A tryptophan, the largest of the amino acids, sits between a leucine and a proline in a loop of this target, the peptidyl-tRNA hydrolase of Phlebotomus papatasi. The binder is a nanobody with three variable loops, CDR1 to CDR3. Every structure and every effect on binding described here comes from prediction and is at best a reasonable guess, since nothing has been measured.

Target sequence: MNKLVQCIFIRGDLLWPPGALVAQACHASSAVNYLDHNHPNTQSVFGNKNLITMEVFKVPTDSALESLSQTLIDLEVDHKLWTEQPENIKTCLCTKIYPETFVKVSEWLNISKIKAEKVV

Starting nanobody: QVQLVESGGGLVQAGGSLRLSCAASGYTDSITYMGWFRQAPGKEREGVAAMDLIDGSTLYADSVKGRFTISRDKGKNTVYLQMDSLKPEDTATYYCAAVTVTSPSGPFDQWGQGTQVTVSS

Residues are numbered sequentially along each chain, without an antibody numbering scheme. Each round edits the running best, which at first is the starting nanobody, a design with no reliable predicted placement on the target.

In round 1, what happens when the binder's Tyr33 (CDR1) goes to Trp and Ser103 (CDR3) to Asp?

Result: The pair is predicted to be harmful and is dropped. It enlarges an aromatic side chain and adds a negative charge, but the nanobody's position is uncertain both before and after, so no contact explains the loss.

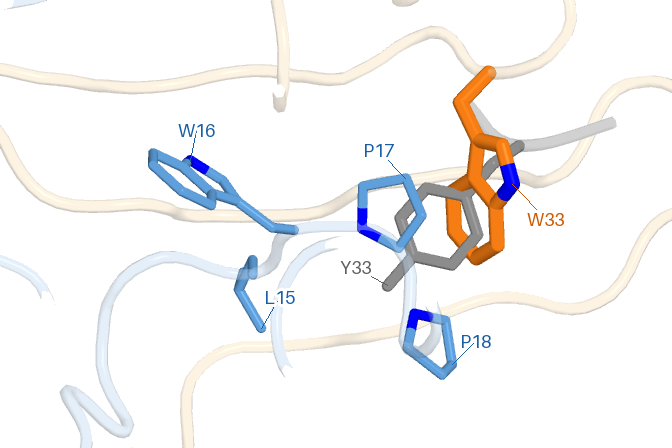
Tyr33 to Trp near the target's Leu15, Trp16, Pro17 and Pro18, with the old side chain in gray, the new one in orange and target residues in blue. Throughout, dashed lines are the polar contacts of just the one model drawn; the text follows the consensus of the predictions, so the two can differ.

In round 2, how does Tyr33 to Leu fare on its own?

Result: The design is predicted to bind worse, and Tyr33 stays. Leucine is hydrophobic but lacks tyrosine's ring and hydroxyl. Without a trustworthy pose, there is no telling whether either matters here.

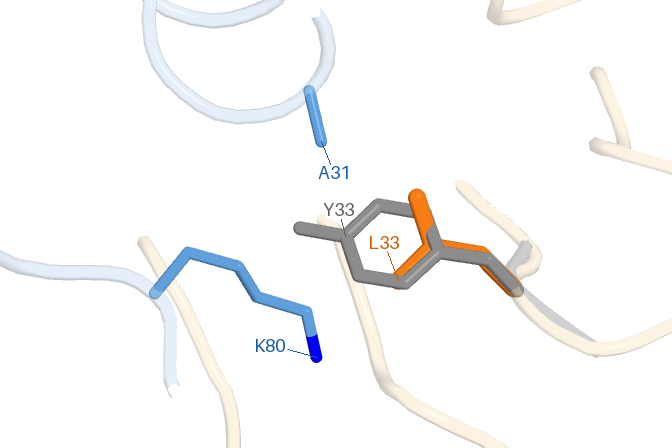
Tyr33 to Leu near the target's Ala31 and Lys80, with the old binder laid onto the new pose.

What does round 3 bring, with Tyr33 to Arg and, in CDR3, Gly106 to Ala?

Result: This is a predicted loss, and neither edit is kept. A flexible, positive side chain replaces the ring, while alanine restricts the backbone more than glycine does. The placement remains unsettled, leaving the cause unknown.

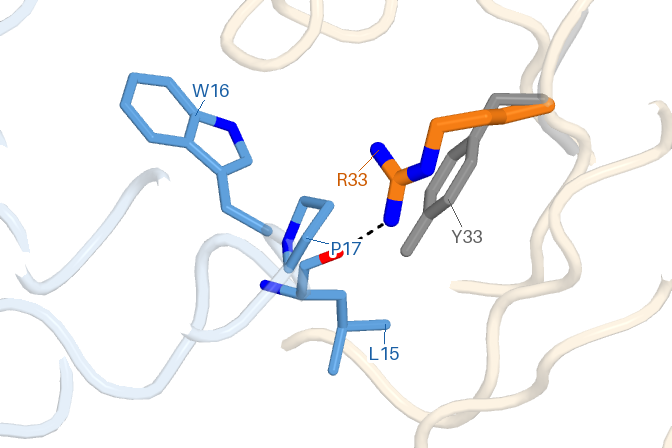
Tyr33 to Arg near the target's Leu15, Trp16 and Pro17, with the old binder laid onto the new pose.

How does CDR3 respond in round 4 to Val99 to Phe and Ser105 to Ile?

Result: The modelled interaction gets weaker, so both are discarded. Each edit adds hydrophobic bulk, which generally pays off only against a matching surface, and the prediction finds no convincing place for either side chain.

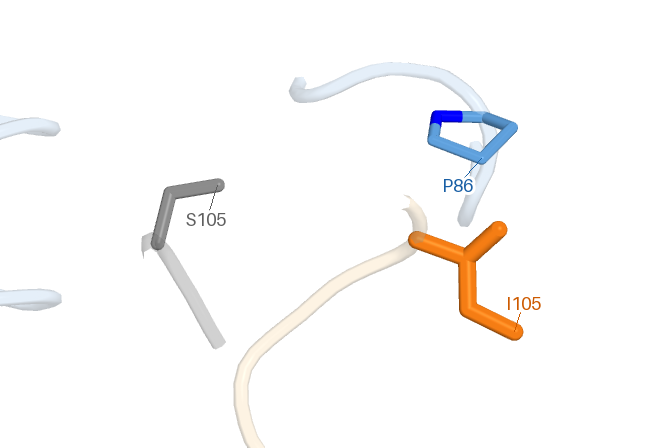
Ser105 to Ile near the target's Pro86, with the old binder laid onto the new pose.

In round 5, what is the effect of Pro107 to Phe in CDR3?

Result: The edit is predicted to be harmless, but offers no advantage and is not adopted. Trading proline's backbone constraint for an aromatic ring leaves the docking as doubtful as before.

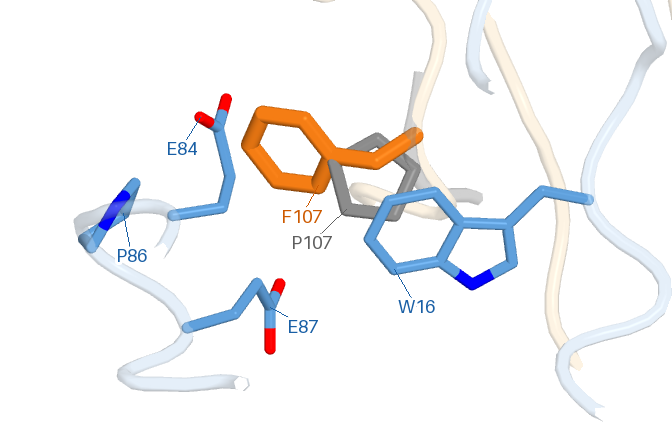
Pro107 to Phe near the target's Trp16, Glu84, Pro86 and Glu87.

What follows in round 6 from Leu59 to Trp in CDR2 together with Pro107 to Val?

Result: The nanobody is predicted to bind worse, and the running best is unchanged. One hydrophobic side chain grows considerably and the proline gives way to a branched residue. With no dependable contacts, neither can be singled out.

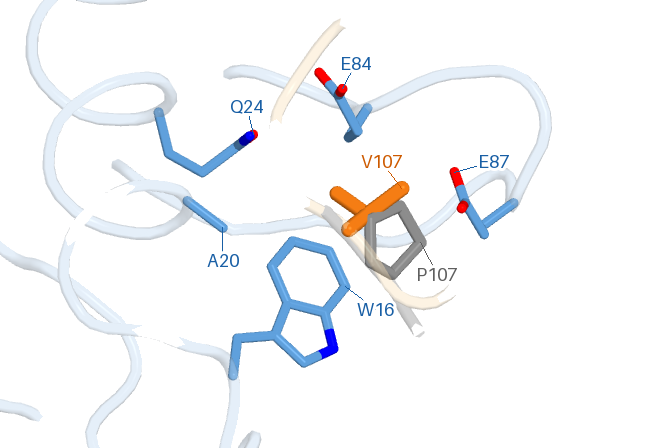
Pro107 to Val near the target's Trp16, Ala20, Gln24, Glu84 and Glu87.

Where does round 7 lead, with Ala50 to Gln in CDR2 and Gly106 to Glu?

Result: It leads to a predicted loss, and both edits are left behind. Two very small residues become longer, polar ones that could form hydrogen bonds, but the pose is too uncertain to identify partners or obstacles.

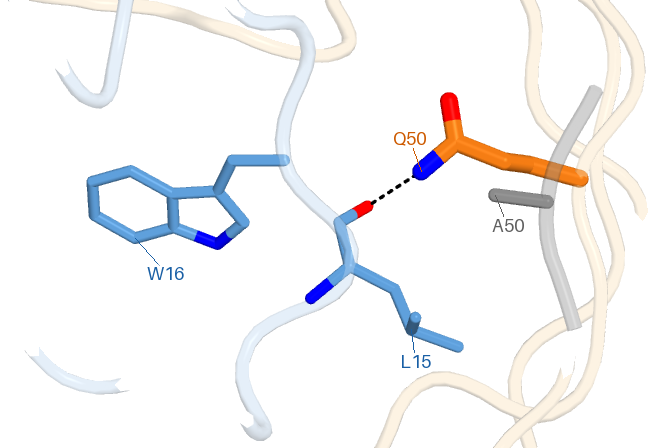
Ala50 to Gln near the target's Leu15 and Trp16.

In round 8, what comes of Tyr33 to Ile combined with Phe108 to Leu in CDR3?

Result: These edits are predicted to be harmful and are set aside. Both replace flat aromatic rings with smaller aliphatic groups. The rings may be useful, though that is a weak inference while the binder has no settled position.

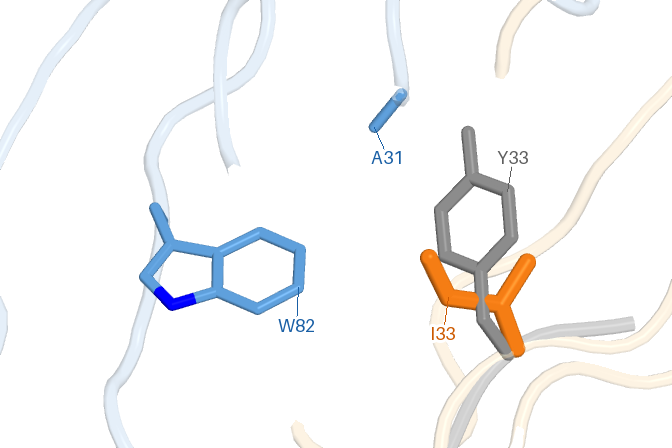
Tyr33 to Ile near the target's Ala31 and Trp82, with the old binder laid onto the new pose.

What do Val101 to Lys and Thr102 to Pro, both in CDR3, do in round 9?

Result: Predicted binding is about the same, so the starting design remains the running best. The added positive charge and more constrained backbone still yield no reliable pose.

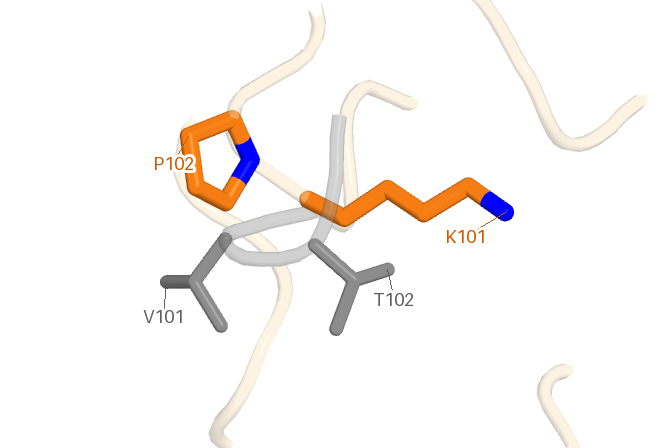
Val101 to Lys and Thr102 to Pro, with the old binder laid onto the new pose and no target residue close enough to be drawn.

In round 10, how do Gly106 to Ser and Phe108 to Tyr affect the design?

Result: The modelled interface improves, and this becomes the running best. There is now a credible pose. The binder's Tyr108 rests against the target's Trp16 and hydrogen bonds to the backbone of the target's Leu15, while the backbone of the binder's Ser106 hydrogen bonds to the target's Glu87.

Tyrosine keeps phenylalanine's ring and adds a hydroxyl, which plausibly suits a loop offering both a hydrophobic face and an accessible backbone. Because the edits arrive together, neither can take sole credit.

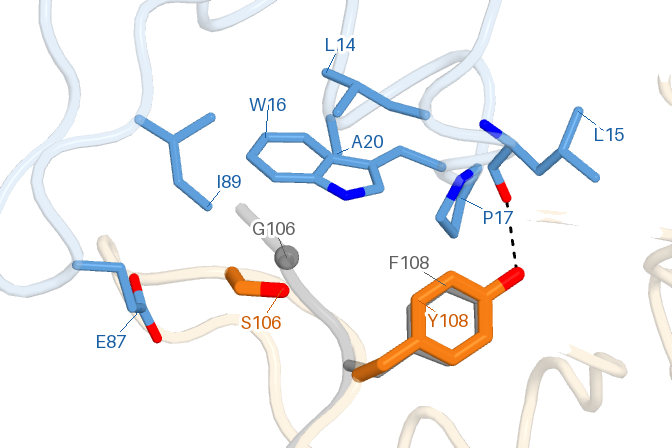
Phe108 to Tyr and Gly106 to Ser, with target residues including Leu15, Trp16, Pro17 and Glu87.

What does Pro107 to Lys do in round 11?

Result: The design is predicted to bind better, and Lys107 is carried forward. The proline lay against the target's Trp16, Pro17 and Ala20. Lysine keeps the Trp16 contact and reaches the target's Glu84 and Glu87, packing against them and forming salt bridges with both. It also hydrogen bonds to the backbone of the target's Gln85. Elsewhere, the binder's Tyr33 comes into contact with Trp16.

The likely reason is that lysine serves two neighbouring surfaces at once: its hydrocarbon stem can lie along the tryptophan while its positive tip meets the acidic patch.

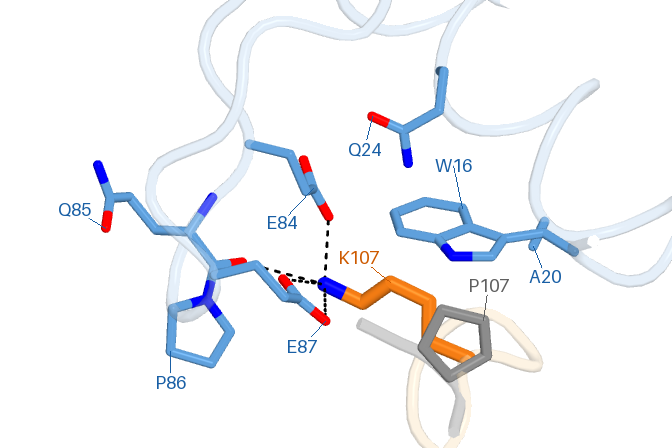
Pro107 to Lys, with target residues including Trp16, Glu84, Gln85 and Glu87.

In round 12, what is the outcome of Ser106 to Thr with Lys107 to Ser?

Result: The predicted loss is large, and both edits are rejected. Thr106 only grazes the target's Pro17 and Ala20, as Ser106 does in the running best. Ser107 still touches the target's Trp16 and hydrogen bonds to its Glu87, but the salt bridges and the bond to its Gln85 backbone disappear. The binder's Tyr33 also loses contact with Trp16.

A new hydrogen bond from the binder's Ser105 to Glu87 does not make up the difference. Losing lysine's charge and reach is the most plausible cause, although the threonine may contribute.

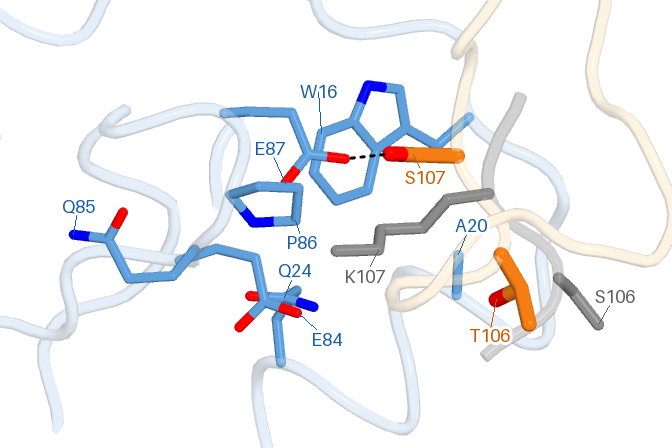
Lys107 to Ser and Ser106 to Thr, with target residues including Trp16, Glu84, Gln85 and Glu87.

How does round 13 turn out, with Ser105 to Asp and Ser106 to Gly?

Result: The pair is predicted to be helpful and gives a new running best. Ser105 made only glancing contact with the target's Ala20 and Ala23. Asp105 packs against Ala23 and hydrogen bonds to the target's His27, both in a helix, although it also brings a negative charge near the target's Glu84. Position 106, back to its original glycine, still just brushes the target's Pro17 and Ala20.

A carboxylate is a good partner for histidine, and that bond may outweigh the repulsion. Glycine could also help by freeing the backbone, and this round cannot separate the two effects.

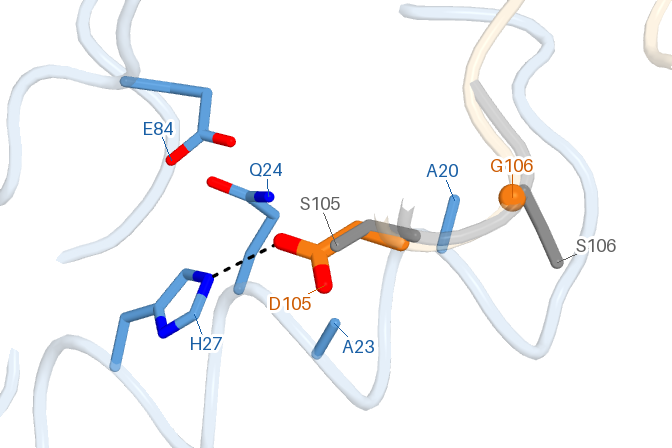
Ser105 to Asp and Ser106 to Gly near the target's Ala20, Ala23, Gln24, His27 and Glu84.

In round 14, what happens with Tyr33 to Phe and Tyr108 to Trp?

Result: The modelled interface deteriorates, so both tyrosines stay. In the running best, the binder's Tyr33 now leans on the target's Pro17, and Phe33 does the same. Trp108 preserves the hydrogen bond to the target's Leu15 backbone and the packing on its Trp16, and also reaches Pro17. The contacts do not explain the loss, and either edit could be responsible.

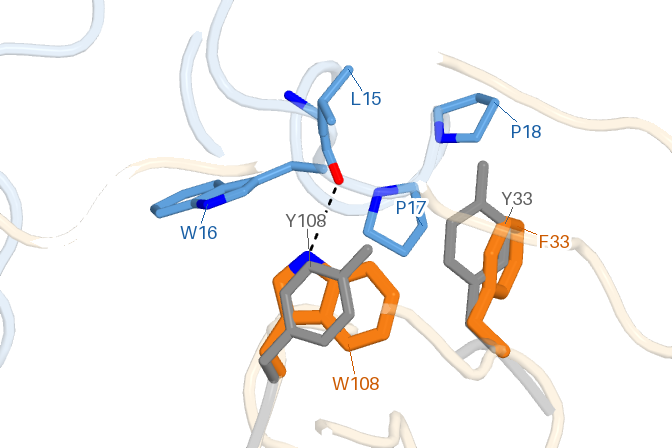
Tyr108 to Trp and Tyr33 to Phe near the target's Leu15, Trp16, Pro17 and Pro18.

What does round 15 show for Tyr33 to Arg alongside Asp105 to Gly?

Result: The design is predicted to bind much worse and is not kept. Arg33 retains the contact with the target's Pro17 and adds a hydrogen bond to the backbone of its Leu15. Gly105, however, merely skims the target's Ala20, giving up the packing on Ala23 and the bond to His27. The binder's Leu59 also comes away from the target's Leu15.

Losing the hold on the helix may account for the drop, but so may replacing the ring at position 33. Removing the negative charge near the target's Glu84 is evidently not enough to compensate.

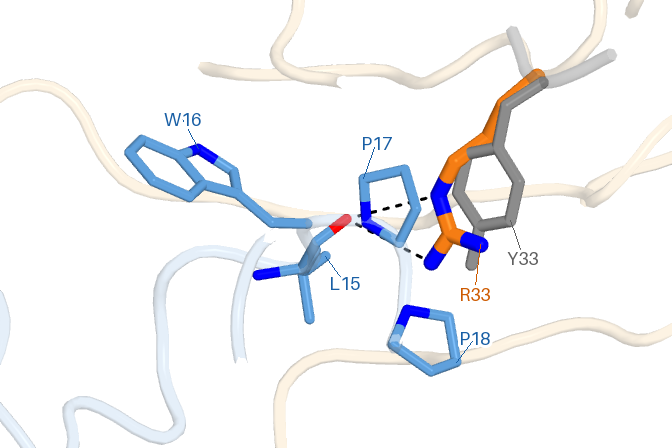
Tyr33 to Arg near the target's Leu15, Trp16, Pro17 and Pro18.

In round 16, how does Tyr33 to Ile fare alone?

Result: The modelled interaction gets much weaker, and Tyr33 is retained. Isoleucine still touches the target's Pro17, but the binder's Tyr108 loses its hydrogen bond to the target's Leu15 backbone. A salt bridge appears between the binder's framework residue Glu44 and the target's Arg11 without rescuing the design.

These changes away from the edit suggest that the nanobody shifts. A flat ring against the proline may hold it in place in a way that a short, branched side chain cannot.

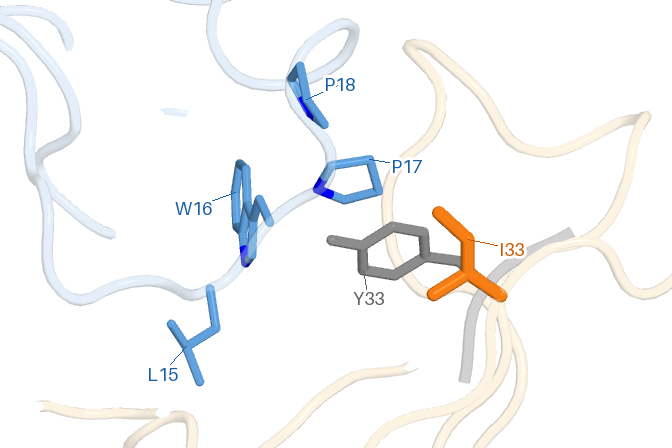
Tyr33 to Ile near the target's Leu15, Trp16, Pro17 and Pro18.

In round 17, how does Tyr33 to Trp fare alone?

Result: The edit is predicted to be harmless, with no clear gain, so the running best stands. Trp33 keeps the contact with the target's Pro17 and extends to its Pro18, while the binder's Tyr108 also picks up Pro17. This fits the idea that an aromatic ring suits the position, though extra surface brings no evident benefit.

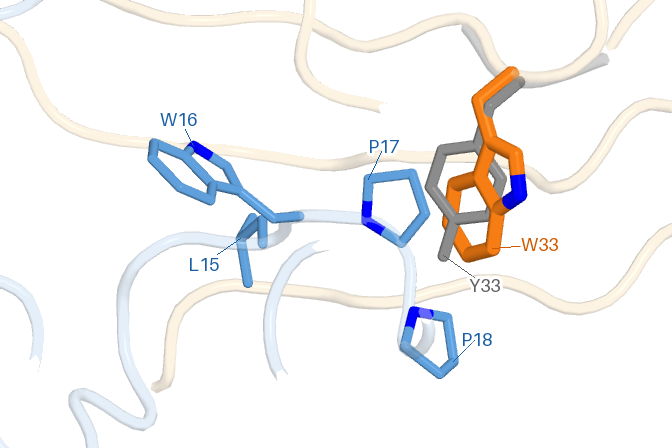
Tyr33 to Trp near the target's Leu15, Trp16, Pro17 and Pro18.

The best design overall is the one from round 13, which has a confident modelled interface and is predicted to bind far better than the start. It differs by Ser105 to Asp, Pro107 to Lys and Phe108 to Tyr, all in CDR3.

Final nanobody: QVQLVESGGGLVQAGGSLRLSCAASGYTDSITYMGWFRQAPGKEREGVAAMDLIDGSTLYADSVKGRFTISRDKGKNTVYLQMDSLKPEDTATYYCAAVTVTSPDGKYDQWGQGTQVTVSS

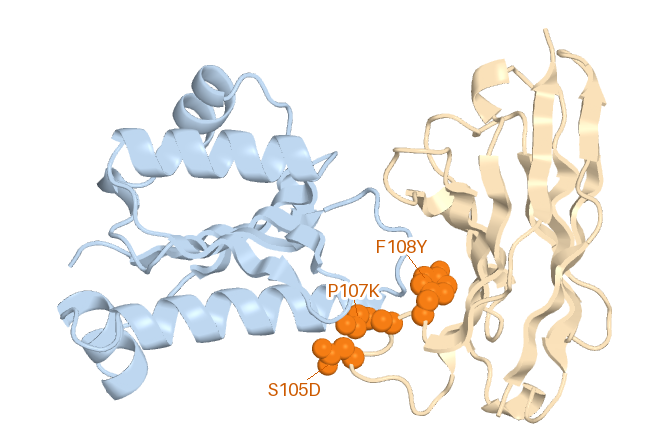
The whole final complex, with the target in pale blue, the binder in pale orange and the side chains that differ from the start as orange spheres.

What, then, does this target want from a binder?

The predictions favor aromatic and hydrophobic side chains around the target's loop from Leu15 to Pro17. The binder's Tyr108 packs on Trp16 and bonds to the Leu15 backbone, while its Leu59 covers Leu15 and its Val99 and Tyr33 meet Pro17. At binder position 33, tyrosine and tryptophan do about equally well in the docked design.

Beside that loop, they favor a long, positive side chain at binder position 107, where lysine spans the target's Trp16 and its acidic Glu84 and Glu87. At position 105 they favor aspartate, which accepts a hydrogen bond from the target's His27, paired with glycine at 106. Like charges remain close in the best design, with binder Asp105 near target Glu84 and binder Glu44 near target Asp62, so some such proximity appears tolerable.

The predictions argue against isoleucine at position 33 and, less directly because other edits came with them, against shortening Lys107 or removing the Asp105 side chain. They give no reason to enlarge Tyr33 or Tyr108, since the added contacts bring no predicted gain.